Nanobody design against an EthD family reductase

Target, an EthD family reductase from Acetobacteraceae (possibly a single domain): MFVVSVMYPTEDDTAFDFDYYMKTHIPMVQSLWTAFGVRDIRVLRGTGAPGGGQPAYLAIAHLTFPSASDFEKAVAQHGQEVMGDIPKFTNIKPLLQFSELLT

Starting nanobody, numbered sequentially rather than by an antibody scheme: EVQLVESGGGLVQPGGSLRLSCAASGFTISKYDMAWFRQAPGKEREFVAESWGGVITRYGASVVGRFTMSRDDSKNTVYLQMNSLRAEDTAVYYCAATPAFSSTPEYEYWGQGTLVTVSS

Structure prediction before any mutation:
Amino acid sequence: MFVVSVMYPTEDDTAFDFDYYMKTHIPMVQSLWTAFGVRDIRVLRGTGAPGGGQPAYLAIAHLTFPSASDFEKAVAQHGQEVMGDIPKFTNIKPLLQFSELLT
Amino acid sequence: EVQLVESGGGLVQPGGSLRLSCAASGFTISKYDMAWFRQAPGKEREFVAESWGGVITRYGASVVGRFTMSRDDSKNTVYLQMNSLRAEDTAVYYCAATPAFSSTPEYEYWGQGTLVTVSS
């Protein structure tokens, strides 16, 4: 399984609207990308770092796809709608990482 | 060869306007995140504006409401319209580019910069 990790770095003077994210953004992503096999969307709220202090990321989302090709098709068809919704909940530019699910 | 070439810098009075251009070659800007940074003498480089996700533009707090970034994919060029200029806007302005959907916050390609001086 192919995993896309969407990571929102902790930045000074930024906000992240978790209520909108969980009630609106994530359901929209699931609805638009179900046709491309998205599953097991997991959202993490950052709470800290080892030794104390702020977490490196305020939020992380993991999206599981059957393959990289399925993600590419999902982005090609609905990517602008998904990305264009980001300003509704944050001004943070997310970072992306691709991974293989080993479990 | 990847290049970013800034132009349009110069001397301007407070309250004036300038438009900067950044012409890209060796890649197509439609697949890249594009940004403007600036560095005043003796200061760290400061984020100014960023165009990403196809349609999203983000601005630094010190310039929001006064500067507007735009891109013209057909000319492979990005612009920075700077209005209501202040003395503290005096800096070398850099264009930067990195492939879209990066896993790191750093920009890969940088121009040589164009000087903007705001002085009466």
């Amino acid at each position: 399984m192919f995993v896309v990790s969407v990571m929102y770095p902790t930045e000074d003077d930024t906000a992240f609207d978790f209520d909108y994210y969980m009630k609106t953004h994530i359901p929209m992503v699931q609805s638009l990308w179900t046709a491309f096999g998205v599953r097991d969307i997991r959202v993490l709220r950052g709470t800290g770092a080892p030794g104390g202090g702020q977490p490196a990321y305020l939020a992380i989302a993991h999206l599981t796809f059957p393959s990289a090709s399925d993600f590419e098709k999902a982005v090609a068809q609905h990517g602008q709608e998904v990305m264009g919704d980001i300003p509704k909940f944050t001004n943070i530019k997310p970072l992306l990482q691709f991974s293989e699910l080993l479990t | 060869e990847v290049q970013l070439v800034e132009s349009g810098g110069g001397l301007v009075q407070p309250g004036g306007s300038l438009r900067l251009s950044c012409a890209a070659s060796g890649f197509t800007i439609s697949k890249y995140d594009m940004a403007w940074f600036r560095q005043a003498p003796g200061k760290e480089r400061e984020f100014v504006a960023e165009s990403w996700g196809g349609v999203i533009t983000r601005y630094g707090a010190s310039v929001v409401g006064r500067f507007t970034m735009s891109r013209d994919d057909s000319k492979n060029t990005v612009y920075l319209q700077m209005n209501s200029l202040r003395a503290e806007d005096t800096a070398v302005y850099y264009c930067a580019a990195t492939p879209a959907f990066s896993s790191t916050p750093e920009y890969e390609y940088w121009g040589q910069g164009t000087l903007v001086t705001v002085s009466s």

All structures and binding effects here are computed estimates that only experiments could confirm.

1. Introduced into the starting design, S103K+T104V produces a large loss in predicted binding. In the binder's CDR3, S103 lightly touches target strand residues L95 and L96, and T104 grazes L95. The mutant has no reliable pose, so its contacts are unknown. A long, charged lysine may fit poorly beside the leucines, but the two mutations cannot be separated. The starting design remains the running best.

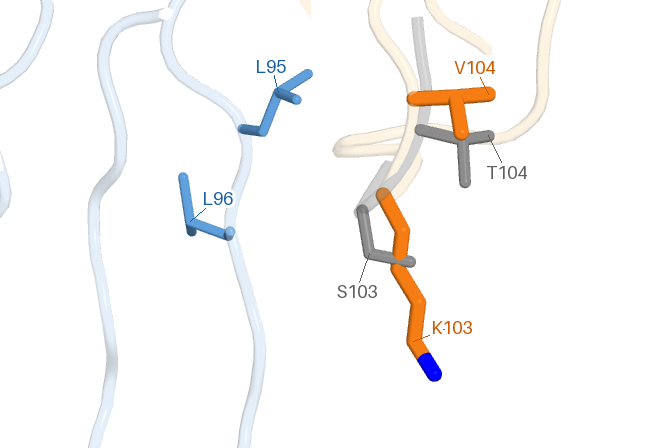
S103K+T104V near target L95 and L96, with old side chains gray, new ones orange and target residues blue. Only one of the repeated predictions is pictured each time, with dashes for its possible hydrogen bonds; the text follows the consensus of the predictions, so the two can differ.

2. T104I+Y107G on the target: probable severe impairment. Both CDR3 residues start at the edge of the interface, T104 by target L95 and Y107 by target K93, and the mutant cannot be placed with confidence. Such light contacts hardly explain the loss. Replacing an aromatic ring with glycine could loosen the loop, although T104I may also contribute. Neither is kept.

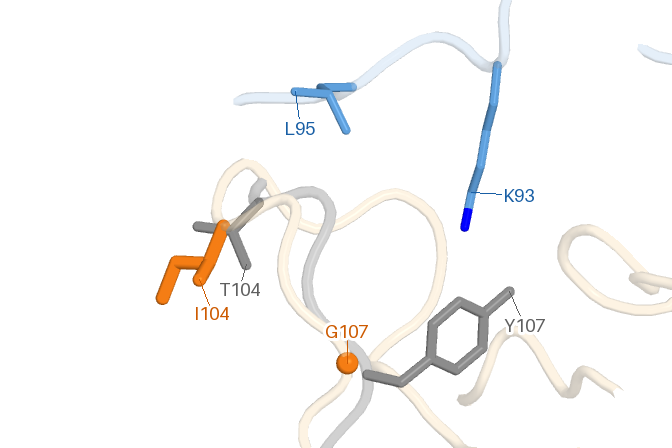
T104I+Y107G with target K93 and L95.

3. The interaction made by the G53D+S103K variant is predicted to lose much of its strength against the running best. G53 in CDR2 only brushes target M83, and S103 lies against the target's leucines. Again no dependable pose emerges. Each mutation puts a charge beside nonpolar side chains, and either could be responsible. Both are dropped.

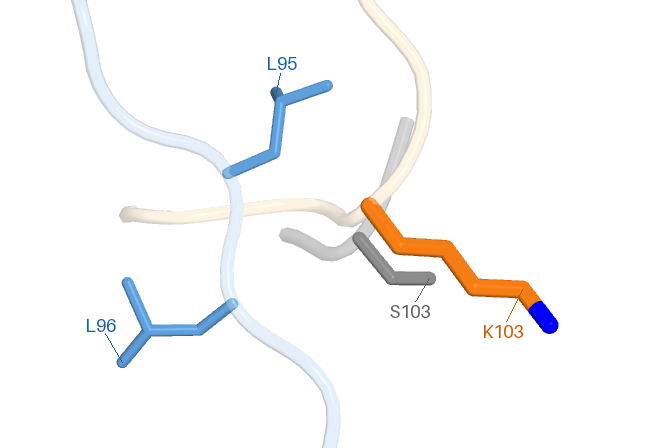
S103K beside target L95 and L96.

4. Introduced into the running best, W52Y+G53F produces a gain in predicted binding. In CDR2, W52 lies against target I86, K93 and P94, whereas the smaller Y52 retains only K93. F53 reaches target M83, I86 and P94, covering hydrophobic surface that glycine has no side chain to fill. Binder V55 also gains packing on target Q80 and M83, and binder I56 on target I86. The pair seems to spread CDR2 more fully over the helical surface, though neither mutation can take sole credit. This mutant becomes the running best.

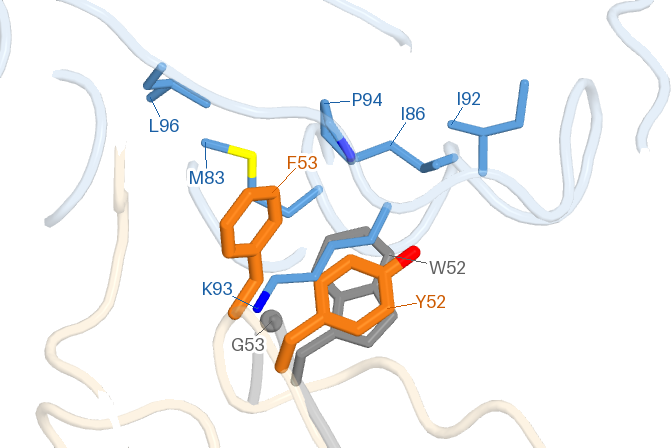
W52Y+G53F among target M83, I86, K93 and P94.

5. F53Y+I56L on the target: probable impairment. Y53 keeps the phenylalanine's packing partners and adds a hydrogen bond to the backbone of target P94. L56, like I56, rests on target I86 and P87, but binder V55 loses its packing against target M83. Burying a hydroxyl may cost more than the bond returns, or leucine's different branching may shift the loop. The running best is unchanged.

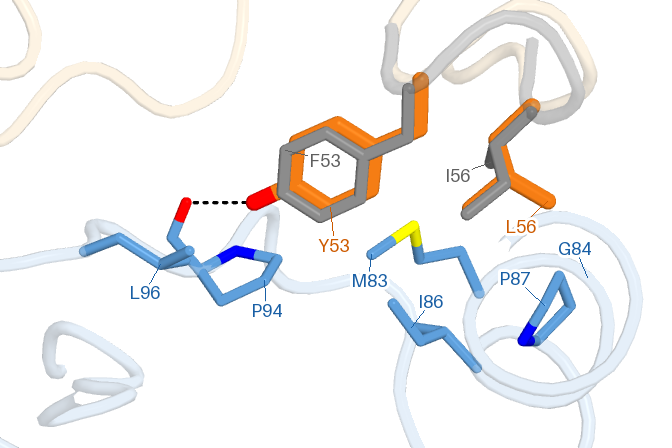
F53Y+I56L with target M83, I86, P87 and P94.

6. The interaction made by the I56V variant is predicted to gain strength over the running best. The shorter CDR2 side chain gives up target I86 but stays on P87, while binder Y52 picks up target P94. Valine keeps isoleucine's beta branch with one carbon fewer, which may let the neighboring ring settle closer. I56V joins the running best.

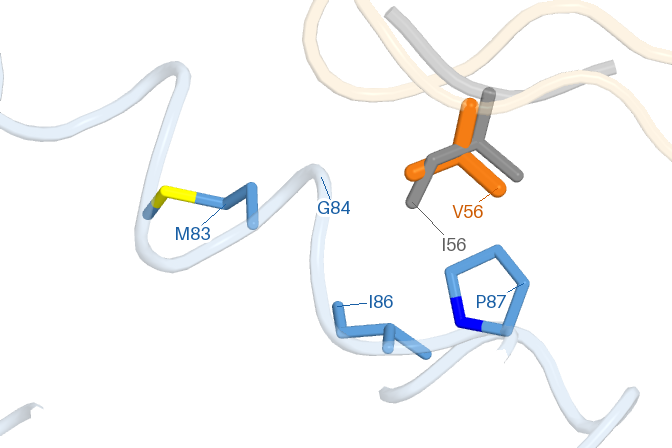
I56V beside target I86 and P87.

7. Introduced into the running best, M34I produces no net change in predicted binding. Neither methionine nor isoleucine at this CDR1 position makes a lasting contact with the target, consistent with a hydrophobic exchange that the interface scarcely feels. The running best keeps M34.

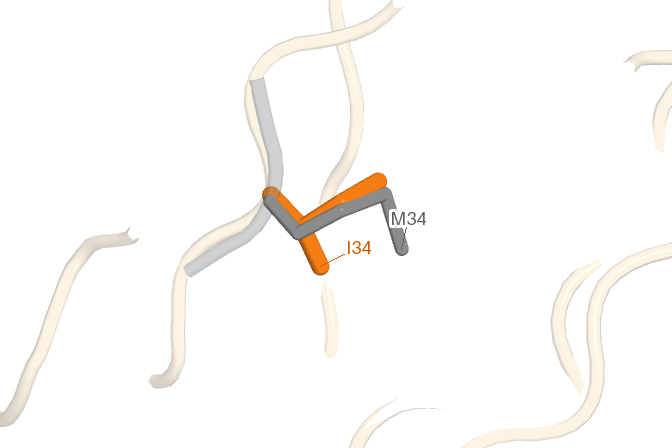
M34I, with no target residue near enough to show.

8. Y52E+T98Y on the target: probable severe impairment. Before the change, Y52 packs against target K93 and P94, and T98 in CDR3 just reaches K93. The mutant yields no trustworthy pose. Glutamate could in principle pair with the lysine, but it removes the ring that covers it, and a tyrosine at 98 may crowd the same site. Neither is carried forward.

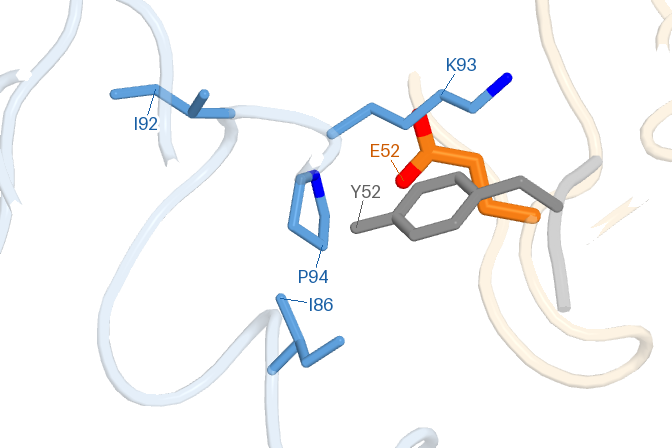
Y52E laid onto the earlier design's pose, with target I86, I92, K93 and P94.

9. The interaction made by the E50F variant is predicted to be far weaker than that of the running best. E50 in CDR2 forms a salt bridge with target K93, and with phenylalanine there the complex has no convincing pose. The likely reason is that a bulky, uncharged ring cannot balance the lysine's positive charge. E50 stays.

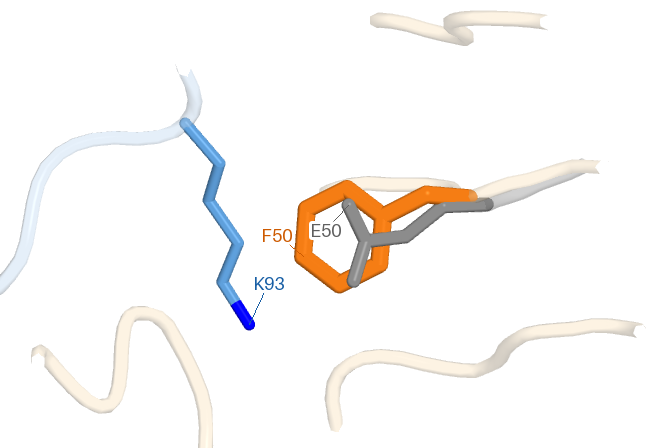
E50F laid onto the earlier design's pose, next to target K93.

10. Introduced into the running best, F53Y+S103M produces a large loss in predicted binding. Y53 again adds its hydrogen bond to the target P94 backbone, M103 packs against target Q97, and binder E50 gains packing on target K93. However, binder F101 loses target V75, and the backbone hydrogen bond between binder S102 and target L96 disappears. The longer methionine may pull CDR3 off the strand, though F53Y could share the blame. The mutant is discarded.

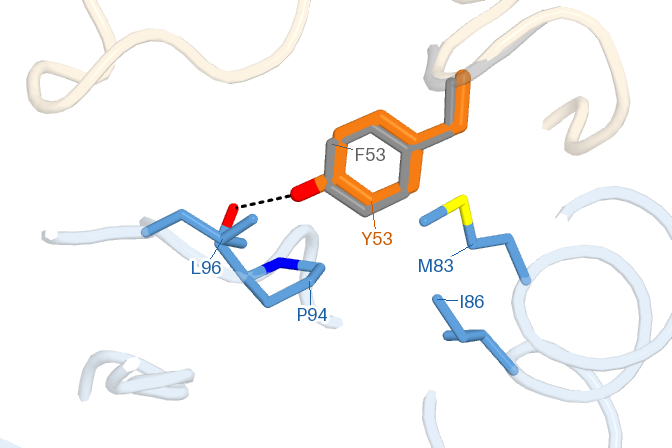
F53Y with target M83, I86, P94 and L96.

11. S103Q on the target: probable impairment. Like serine, glutamine only skims target L95 and L96, and it extends to Q97 without forming a firm contact. This single mutation suggests that extra length at 103 is unwelcome, in line with the lysine and methionine mutants, though the contacts show no specific cause. S103 is retained.

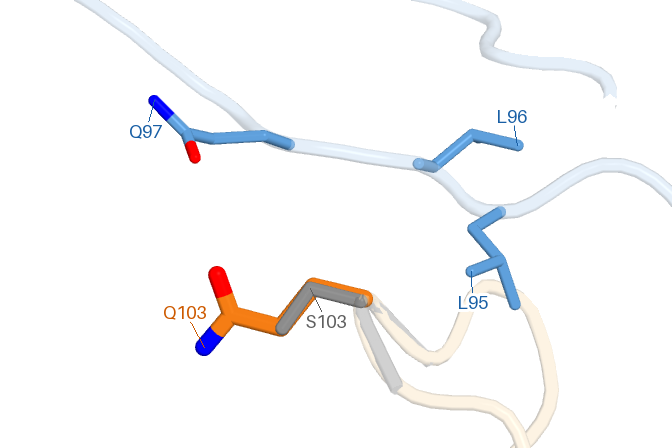
S103Q near target L95, L96 and Q97.

12. The interaction made by the F53E variant is predicted to lose a great deal of strength against the running best. Packing on target M83, I86 and P94 gives way to a hydrogen bond with target Q80, while binder E50 gains packing on target K93. These additions apparently cannot make up for leaving the hydrophobic patch uncovered. F53 stays.

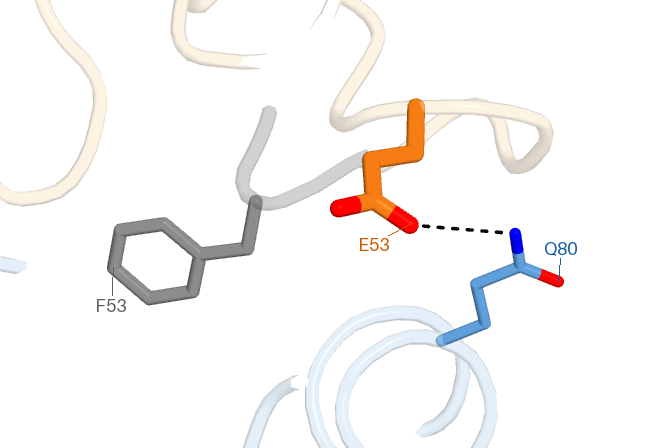
F53E and target Q80, with the old binder laid onto the new pose.

13. Introduced into the running best, M34I+E108D produces a gain in predicted binding. Neither position holds a steady target contact before or after, yet binder D33 and E50 now pack against target K93, and binder R58 against target N91. Since M34I alone is neutral, the shorter CDR3 acid at 108 probably matters, by itself or together with I34. The effect appears indirect, perhaps through loop shape. Both mutations enter the running best.

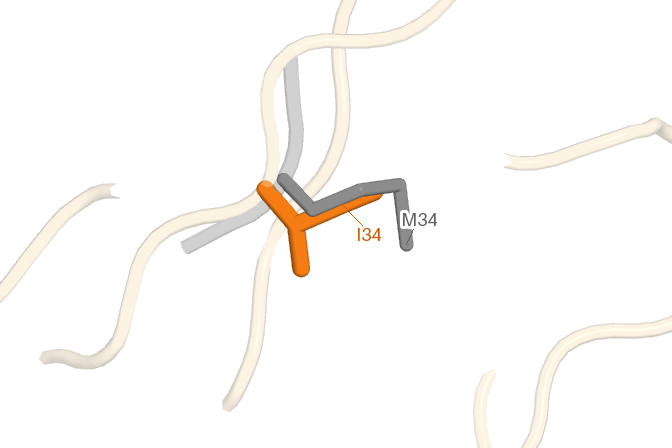
M34I, with no target residue close enough to be drawn.

14. Y52W+D108E on the target: probable severe impairment. Tryptophan adds target I86 and I92 to the tyrosine's K93 and P94 contacts, and position 108 remains off the interface. Meanwhile binder E50 loses its packing and salt bridge with target K93, and binder R58 loses its salt bridge with target E11. This mutant differs from mutant 7 only at 52, which suggests that the larger ring disturbs the charge pairs, on top of any cost of giving up D108. Both reversions are dropped.

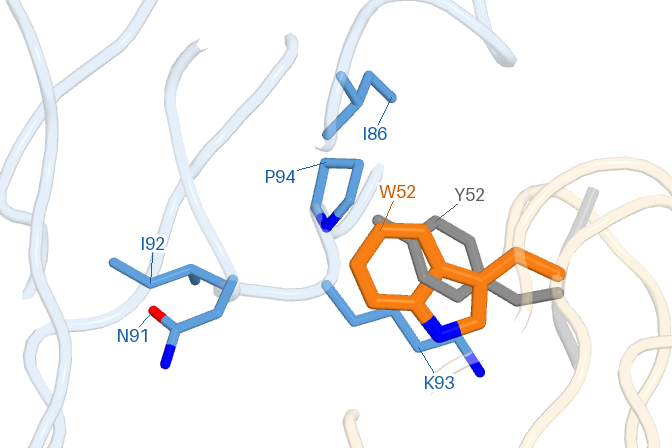
Y52W with target I86, I92, K93 and P94.

15. The interaction made by the D33S variant is predicted to be far weaker than that of the running best. D33 in CDR1 packs against target K93 and forms a salt bridge with it, whereas serine hardly reaches it. CDR2 also shifts: Y52 trades target K93 and P94 for M83, and F53 trades target I86 for V75 and G79. The aspartate thus seems both to balance the lysine and to hold the binder in register. D33 is kept.

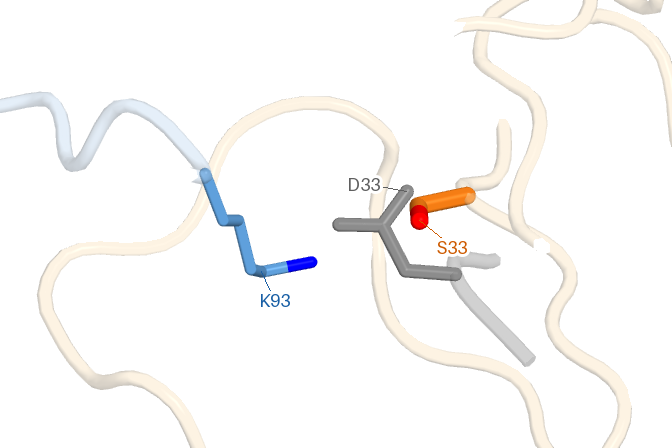
D33S next to target K93.

16. Introduced into the running best, Y52F produces a loss in predicted binding. Phenylalanine packs on target K93 and P94 just as tyrosine does, so the contacts do not explain the difference. The missing hydroxyl may suit these charged surroundings or help position the loop. Y52 stays.

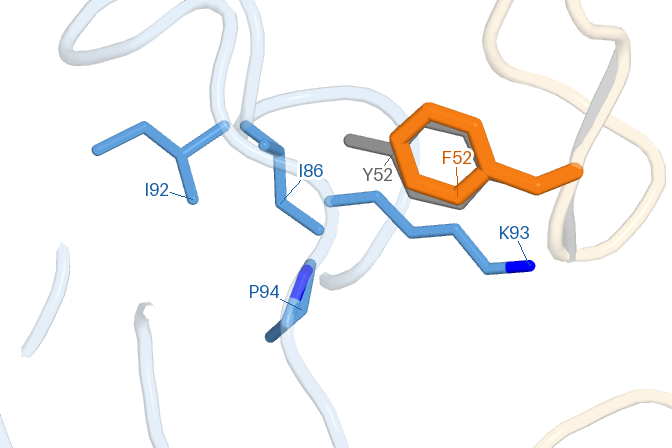
Y52F with target I86, I92, K93 and P94.

The overall best is mutant 13, which carries M34I+W52Y+G53F+I56V+E108D. It is predicted to bind far better than the starting design, with a confidently modelled interface.

Final sequence: EVQLVESGGGLVQPGGSLRLSCAASGFTISKYDIAWFRQAPGKEREFVAESYFGVVTRYGASVVGRFTMSRDDSKNTVYLQMNSLRAEDTAVYYCAATPAFSSTPEYDYWGQGTLVTVSS

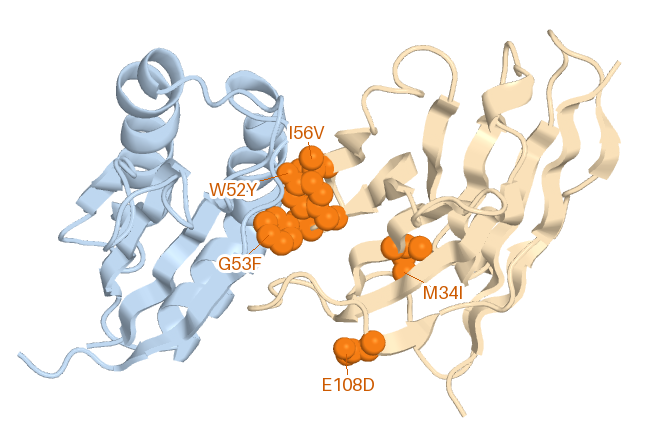
The final complex, with the target pale blue, the binder pale orange and side chains that differ from the start as orange spheres.

The predictions favor a binder that surrounds target K93 with acids at 33 and 50 and a tyrosine at 52, which does better than phenylalanine and apparently tryptophan. Nearby, binder R58 pairs with target E11, and the Y59 backbone hydrogen-bonds to target N91. The hydrophobic patch of target M83, I86, P94 and L96 favors phenylalanine at 53, flanked by V55 on target Q80 and M83 and a compact valine at 56 on target P87. In CDR3, the favored design packs F101 on target V75, M83 and L96, keeps the S102 backbone bonded to target L96, and has a small serine at 103. Away from the interface, D108 with I34 is preferred. The predictions argue against removing either acid at the lysine, placing a charge at 53, lengthening 103, or adding contacts at the expense of the existing salt bridges and backbone pairing.